# Editing a minibinder against RNA 2',3'-cyclic phosphodiesterase

The target is RNA 2',3'-cyclic phosphodiesterase from Halanaerobiaceae.

Target sequence: MMRLFIAIKLPALLRDNLCRQLDILKKEINAGLKWVKKDHYHITLRFLGEVKGDKIFDIKKAIDIVAQGTAIAPLLFKGSGAFPYPDNPKIFYLGVDKGEDYLKIIHYKLEDELVKIGFKREDRSYTPHITLARSRRNTDMKRLSRDIKELMNKEFFVGEMVLEKISLIKSELKSDGPVYQDIYSVSL

Starting binder: MELTPEQKAERAEKRLLEAIEEAEATISREDAEILDGRWDDFVEHHGIENVEEQADKLIEEVEALR

The two are predicted to dock like this:
């Protein structure tokens, strides 16, 4: 079983800009968050979960089909939020402004192809985002929620990129954070 | 009175965290953090629908590791 997801990786300049903005935010939030490493920033297009290795060939084919029908496009990131909701901020994230609808189209095209090879269609709508931090176990969630809501009221603008590559990524969860390995990439 | 989806998710998370805590003497800290990370990934990508089923699966894994 392999833990897989399909994603768009951020270019180095944007990762650096985002990291600088987050350094400011880290000064304002008490202990309670595990911050995502700069090299791990990405936009998930489709989370696959635990997948048998014999599915990888079919997953690559699905990505190829979607990539052939997908043009390059600009993406702009703005705003922040929390999953599942701000009163229980397990995941603190940066939103997508320009290109949000385009990312949704790509996500649903991937889902259509993945259903053909046995994946289950998701019941809820897809929200394109970049995960910035996750709450720590046993955190004071009332205090964290208040801090997150105050941060969500601030303007947060990181910059722009071009969507030009889709990657299949393996994730291994470790005690000091995940380890990512690119298994496959397709240029658009 | 019927629980809201948010209340069901809080109940499911509590069940998982309690199972991990009860098993702390027999499972590694690394395994506990991996299970917690899988819960967070589920919430991030699949939302709070079906959270009780996911909690059941992870609790079974806690018990299998004990």
């Amino acid at each position: 079983m392999m833990r897989l997801f399909i994603a768009i990786k951020l270019p180095a300049l944007l990762r650096d800009n985002l990291c600088r903005q987050l350094d400011i935010l880290k000064k304002e939030i008490n202990a309670g968050l595990k911050w995502v490493k700069k090299d791990h920033y990405h936009i998930t297009l489709r989370f696959l979960g635990e997948v048998k290795g014999d599915k990888i060939f079919d997953i690559k084919k699905a990505i190829d089909i979607v990539a052939q029908g997908t043009a390059i496009a600009p993406l702009l990131f703005k705003g922040s939020g929390a999953f599942p909701y701000p009163d229980n901020p397990k995941i603190f994230y940066l939103g997508v402004d320009k290109g949000e609808d385009y990312l949704k189209i790509i996500h649903y095209k991937l889902e259509d192809e993945l259903v053909k090879i046995g994946f289950k269609r998701e019941d809820r709508s897809y929200t394109p985002h970049i995960t910035l931090a996750r709450s720590r176990r046993n955190t004071d969630m009332k205090r964290l929620s208040r801090d997150i809501k105050e941060l969500m009221n601030k303007e947060f603008f990181v910059g722009e990129m071009v969507l030009e590559k889709i990657s299949l990524i393996k994730s291994e969860l470790k005690s000091d954070g995940p380890v990512y390995q690119d298994i496959y990439s397709v240029s658009l | 009175m019927e629980l809201t989806p948010e209340q069901k998710a809080e109940r499911a998370e509590k069940r998982l965290l309690e199972a991990i805590e009860e098993a702390e003497a027999t499972i590694s800290r690394e395994d506990a953090e991996i299970l917690d990370g899988r819960w967070d990934d589920f919430v991030e990508h699949h939302g709070i629908e079906n959270v009780e089923e996911q909690a059941d699966k992870l609790i079974e894994e806690v018990e299998a590791l004990r």

Every structure and every change in binding described here is computed rather than measured.

## Step 1: E to H at position 49

The binder's E49 sits in a loop and makes no lasting contact with the target. The histidine variant is predicted to bind about as strongly, so the starting design remains the incumbent. H49 finds no steady partner either, which likely explains the indifference.

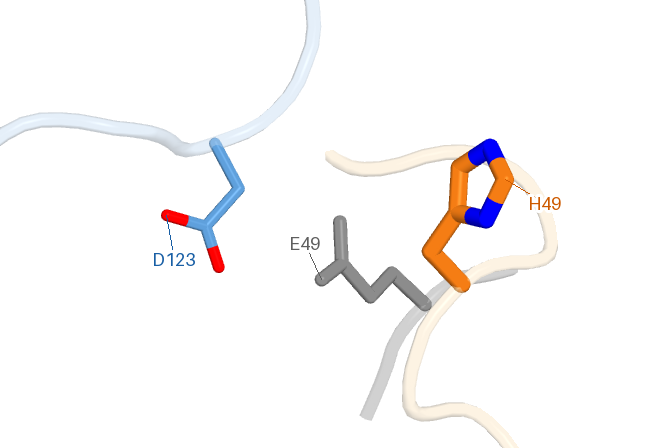
E to H at position 49 near the target's D123, with the old side chain gray, the new one orange and target residues blue. Throughout, dashed lines are the polar contacts of just the one model drawn; the text counts only contacts that most of the models share.

## Step 2: E to K at position 13

E13, on the binder's first helix, lies against the target's K90 in a salt bridge. Predicted binding stays roughly level, and the incumbent stands. The binder adopts a different pose, with K13 touching the target's L173 and hydrogen-bonding to its backbone, so the tie says little about the original bridge's worth.

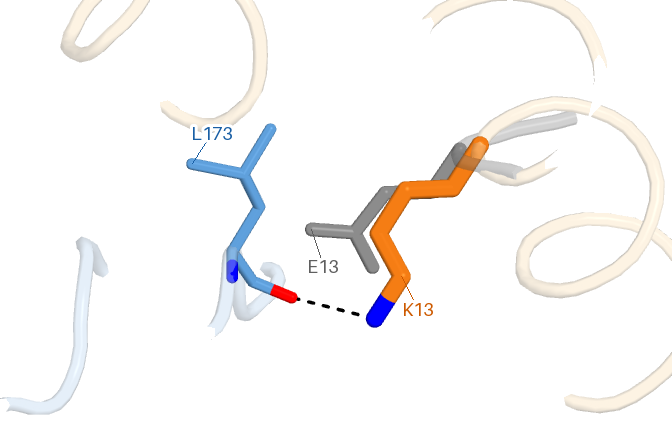
E to K at position 13 with the target's L173, the old binder superposed on the new pose.

## Step 3: E to K at position 44

On the second helix, E44 nestles against the target's F83, I91 and H129, hydrogen-bonds to H129 and T131, and pairs with R134. With lysine here, the binder is expected to bind worse, and the edit is dropped. No reliable pose emerges. Presumably a site arranged around a carboxylate rejects a positive charge.

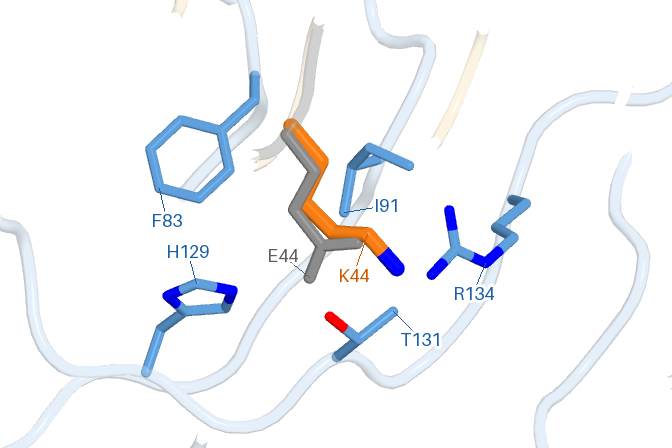
E to K at position 44, overlaid on the earlier pose, with the target's F83, I91, H129, T131 and R134.

## Step 4: E to D at position 24

E24, on the first helix, only grazes the target's R137. The modelled binding hardly changes, and the incumbent stays. The shorter D24 has no steady contact, and the binder's E10 loses its hydrogen bond to the target's Y85. Neither interaction seems to contribute much.

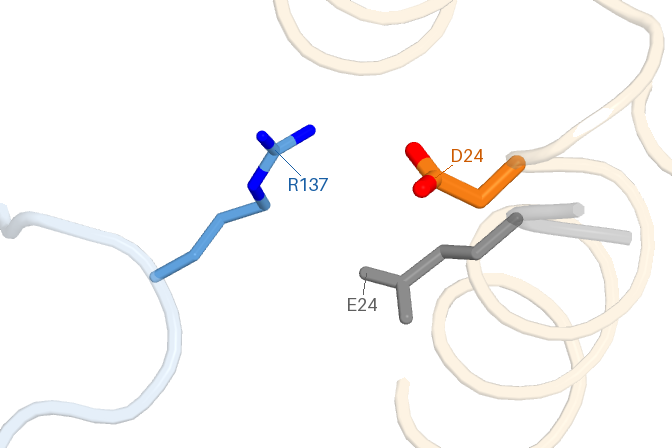
E to D at position 24 beside the target's R137.

## Step 5: D to Y at position 41

D41, on the second helix, bridges to the target's R3 and R134 and touches F47. The tyrosine variant is predicted to bind much as before and is not kept. Its pose is uncertain, so contacts cannot explain the tie, and I would not conclude that the aspartate is dispensable.

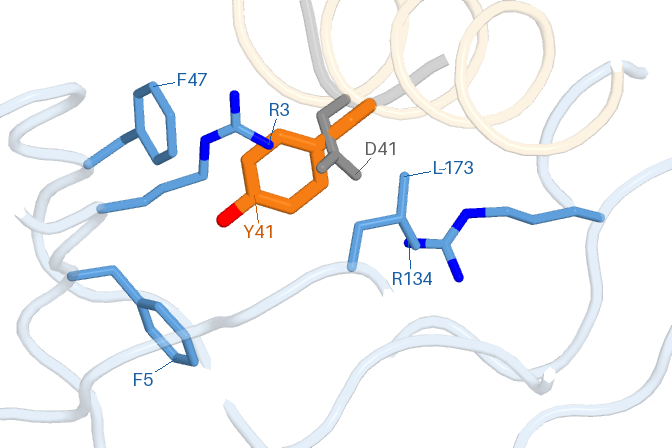
D to Y at position 41 among the target's R3, F5, F47, R134 and L173.

## Step 6: G to M at position 37

G37, in the second helix, just brushes the target's R3 and L173. The methionine variant is predicted to bind far more strongly, and it becomes the incumbent.

M37 rests on L173, while the binder's I34 gains contact with the target's K174 and its R38 with L173. The binder's D41 and H46 stop packing against the target's F47 and E122, respectively. Methionine likely covers hydrophobic surface that glycine leaves bare, and may also steady the helix.

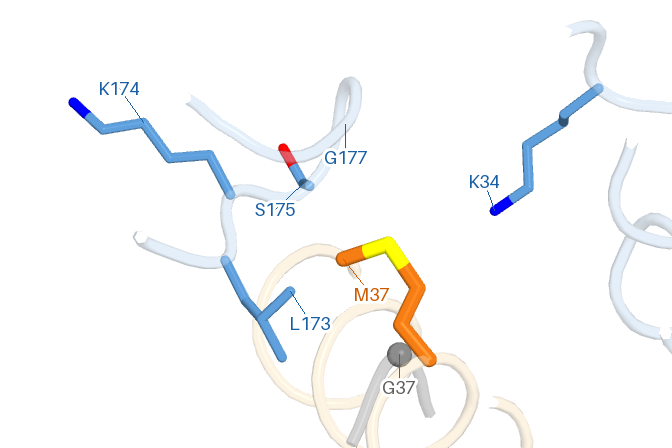
G to M at position 37 with the target's K34, L173, K174, S175 and G177.

## Step 7: E to Q at position 6 and H to Y at position 45

E6, on the first helix, leans on the target's Y85 and makes a backbone hydrogen bond with it. H45, on the second, contacts the target's T44 and F47. Predicted binding falls sharply, and both edits are discarded. The variant has no trustworthy pose, and this step cannot assign the loss to either edit.

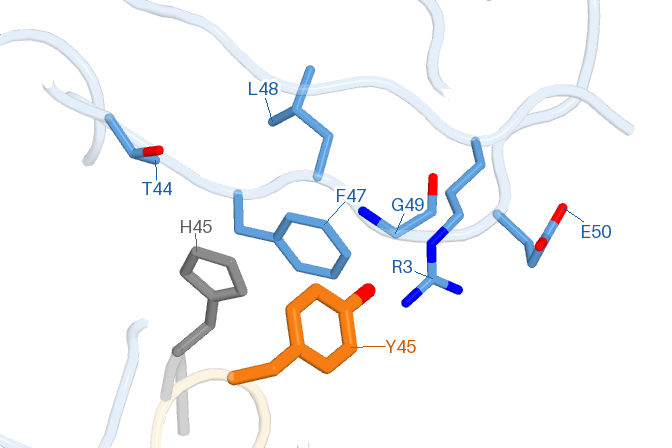
H to Y at position 45, overlaid on the earlier pose, near the target's R3, T44 and F47.

## Step 8: D to Y at position 36 and D to A at position 40

Both aspartates are on the second helix, D36 against the target's R137 and D40 in a salt bridge with its K90. With these edits the binder is expected to bind better, and both enter the incumbent.

Y36 hydrogen-bonds to the target's S135 and lies along R136 and R137, while A40 only skims K90 and I91. The binder's M37 reaches the target's S175, and E44 loses its bridge to R134. An aromatic ring suits the flat groups and long stems of arginines, which may outweigh the lost bridges, but neither edit is tested alone.

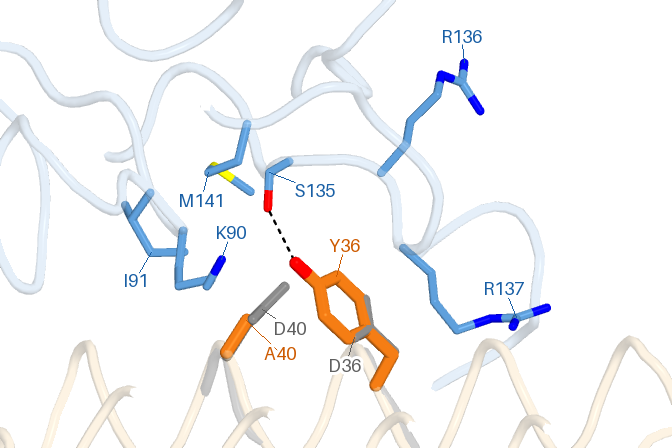
D to Y at position 36 and D to A at position 40, with the target's K90, I91, S135, R136 and R137.

## Step 9: G to Q at position 47

The binder's G47, in the loop after the second helix, makes glancing contact with the target's R124. Computed binding comes out much lower, so glycine stays.

Q47 reaches the target's F83, and the binder's V43 and I48 gain contacts with K90 and Y85, respectively. E44 recovers its bridge to R134 but loses a backbone hydrogen bond with R124. The added contacts do not explain the drop; perhaps this turn needs a backbone geometry that only glycine adopts easily.

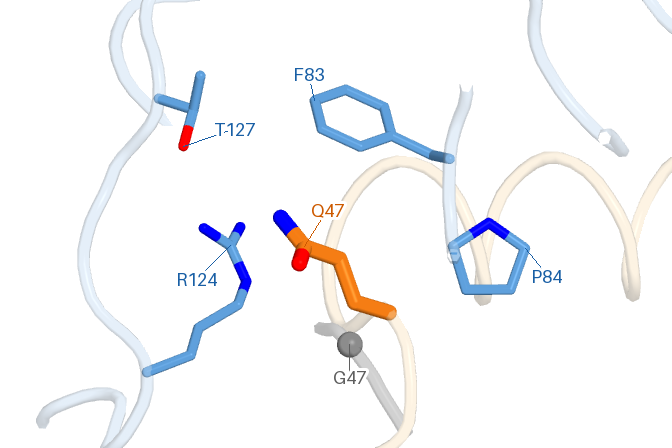
G to Q at position 47 with the target's F83, P84, R124 and T127.

## Step 10: I to F at position 34 and Y to V at position 36

On the second helix, I34 touches the target's L173 and K174, while Y36 engages S135, R136 and R137. Predicted binding is badly impaired, and the incumbent holds.

F34 retains only L173, and V36 only R137. The binder's E33 loses its bridge to R137, and both E33 and M37 leave the target's S175, with M37 now touching R134 and P178. Losing tyrosine's ring and hydroxyl is a plausible cause, though the bulkier phenylalanine could be responsible too.

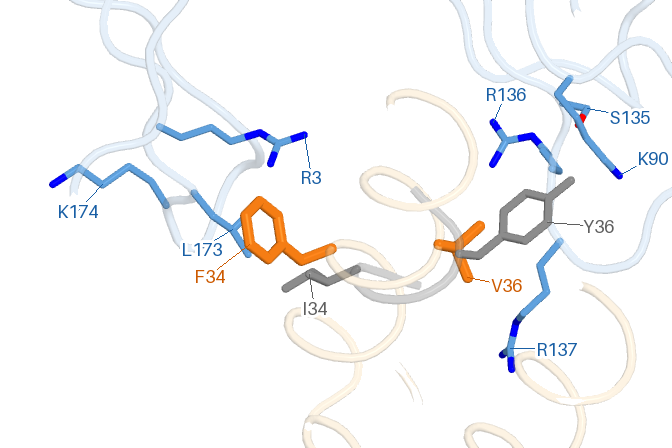
I to F at position 34 and Y to V at position 36, with the target's S135, R136, R137, L173 and K174.

## Step 11: A to Y at position 9

A9, on the first helix, has no consistent partner on the target. The tyrosine variant is expected to bind more strongly and takes over as incumbent.

Y9 settles against the target's P84 and Y85, while the binder's E13 and L17 give up packing against K90 and R137, respectively. Proline and tyrosine rings make a good seat for an aromatic group, and alanine is presumably too short to use it.

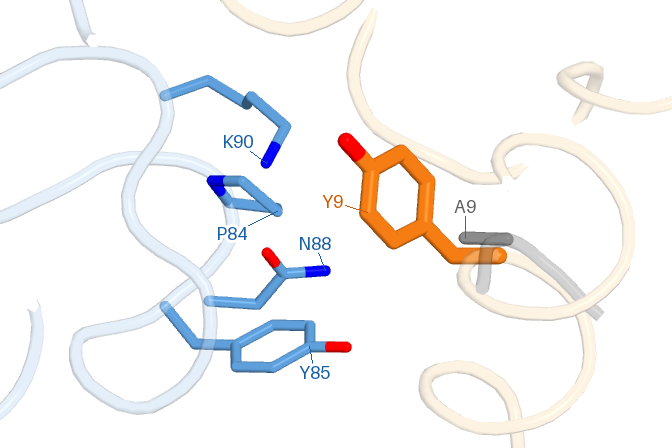
A to Y at position 9 with the target's P84, Y85, N88 and K90.

## Step 12: E to R at position 44 and H to Q at position 45

E44 engages the target's F83, I91, H129 and T131, and H45 its T44 and F47; both make backbone hydrogen bonds with R124. Predicted binding drops steeply, and the pair is rejected.

The binder shifts pose, leaving R44 scarcely in touch with the target's Y85 and S125, and Q45 with S125. As in step 3, a positive charge at 44 is the likely trouble, although glutamine may contribute.

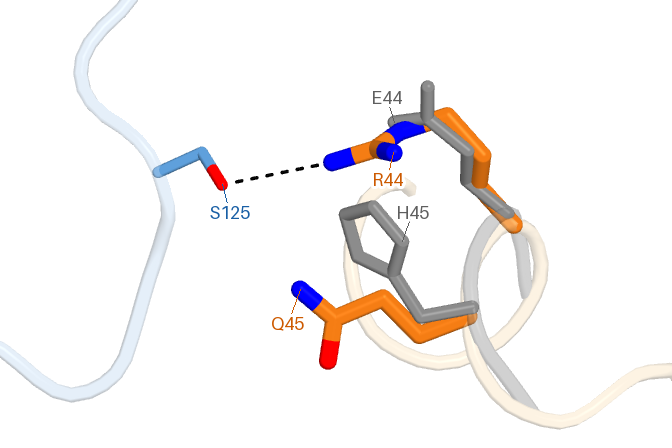
E to R at position 44 and H to Q at position 45 near the target's S125, the old binder superposed on the new pose.

## Step 13: E to Q at position 6

E6 still has its packing and backbone hydrogen bond with the target's Y85. With glutamine, the binder is expected to bind about equally well, and the incumbent is retained. Q6 keeps the packing without the bond, while several distant contacts reshuffle. The side chain's charge seems to matter little here.

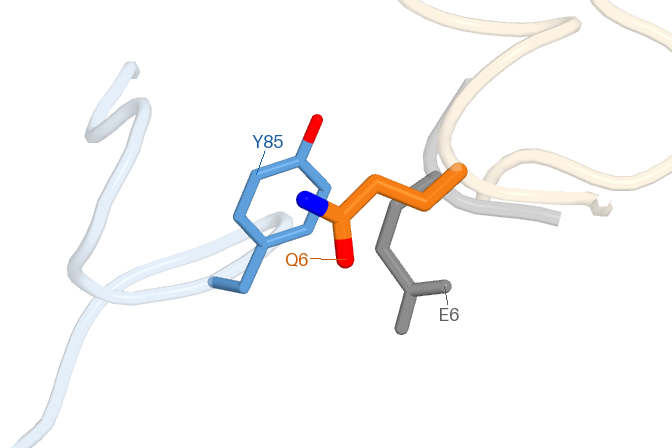
E to Q at position 6 beside the target's Y85.

## Step 14: E to D at position 33

E33, on the second helix, bridges to the target's K34 and R137 and lies against R137 and S175. Computed binding is essentially the same, so glutamate stays. D33 keeps the R137 bridge and the S175 contact, and the binder's A32 now touches R137, which apparently suffices without the K34 bridge.

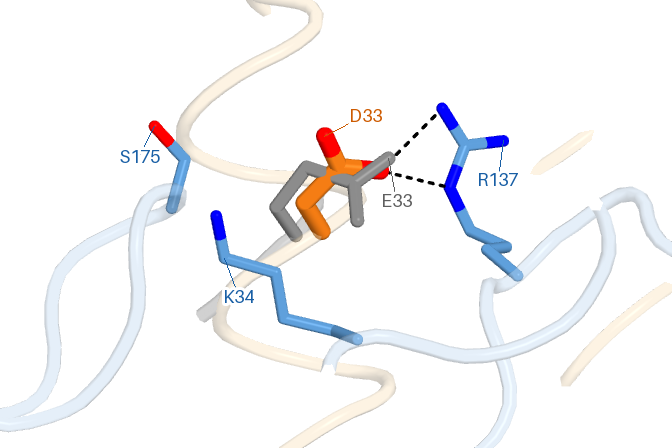
E to D at position 33 with the target's K34, R137 and S175.

## Step 15: H to Y at position 45

H45 sits against the target's T44 and F47, with a backbone hydrogen bond to R124. Predicted binding is about unchanged, and the edit is not adopted.

Y45 keeps the packing and hydrogen-bonds to T44 instead, so either ring seems to fit. Both edits from step 7 are thus tolerated singly. Their joint failure may reflect the combination or the earlier incumbent; the contacts do not say.

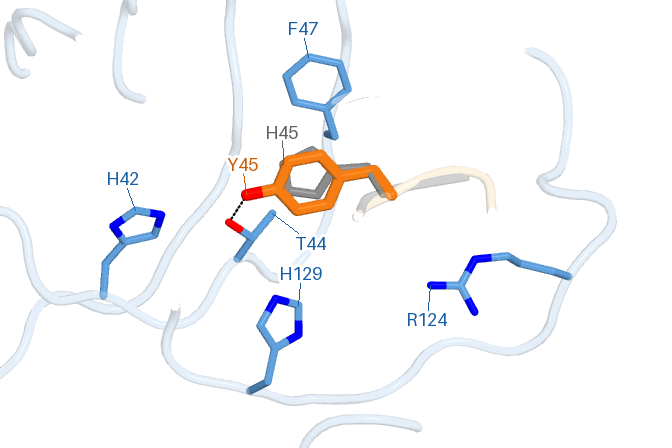
H to Y at position 45 with the target's H42, T44, F47, R124 and H129.

## The final design and what the target wants

The best design is the incumbent from step 11, with Y9, Y36, M37 and A40. It has a confidently modelled interface and is predicted to bind far better than the start.

Final binder: MELTPEQKYERAEKRLLEAIEEAEATISREDAEILYMRWADFVEHHGIENVEEQADKLIEEVEALR

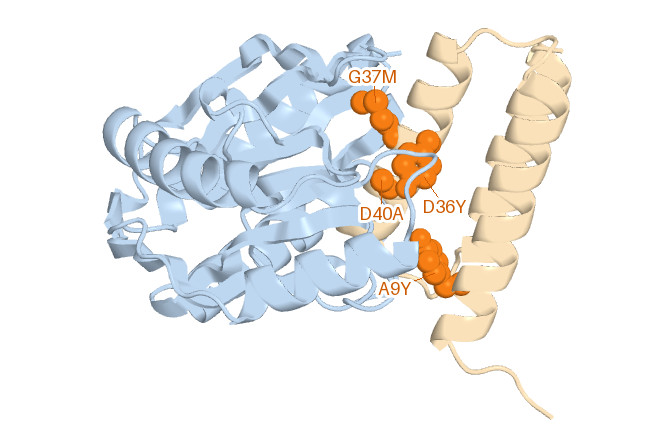
The final complex, target pale blue and binder pale orange, with side chains that differ from the start as orange spheres.

The predictions favor larger side chains where small ones leave target surface uncovered: methionine at binder position 37 against L173, the largest gain, and tyrosine at 9 against P84 and Y85. They also favor tyrosine at 36 along the target's S135 to R137, a gain seen only together with alanine at 40.

The second helix carries most of the interface. It appears to need glutamate at 44, facing the target's H129 and T131, and glycine just beyond it at 47. Histidine or tyrosine serves at 45, and either acid at 33. D41, paired with the target's R3 and R134, is prudent to keep, though its worth is unsettled.

The models argue against a positive charge at 44, glutamine at 47, and phenylalanine at 34 combined with valine at 36, and they cast doubt on pairing Q6 with Y45. The edits tried at the peripheral positions 24 and 49 bring no predicted benefit.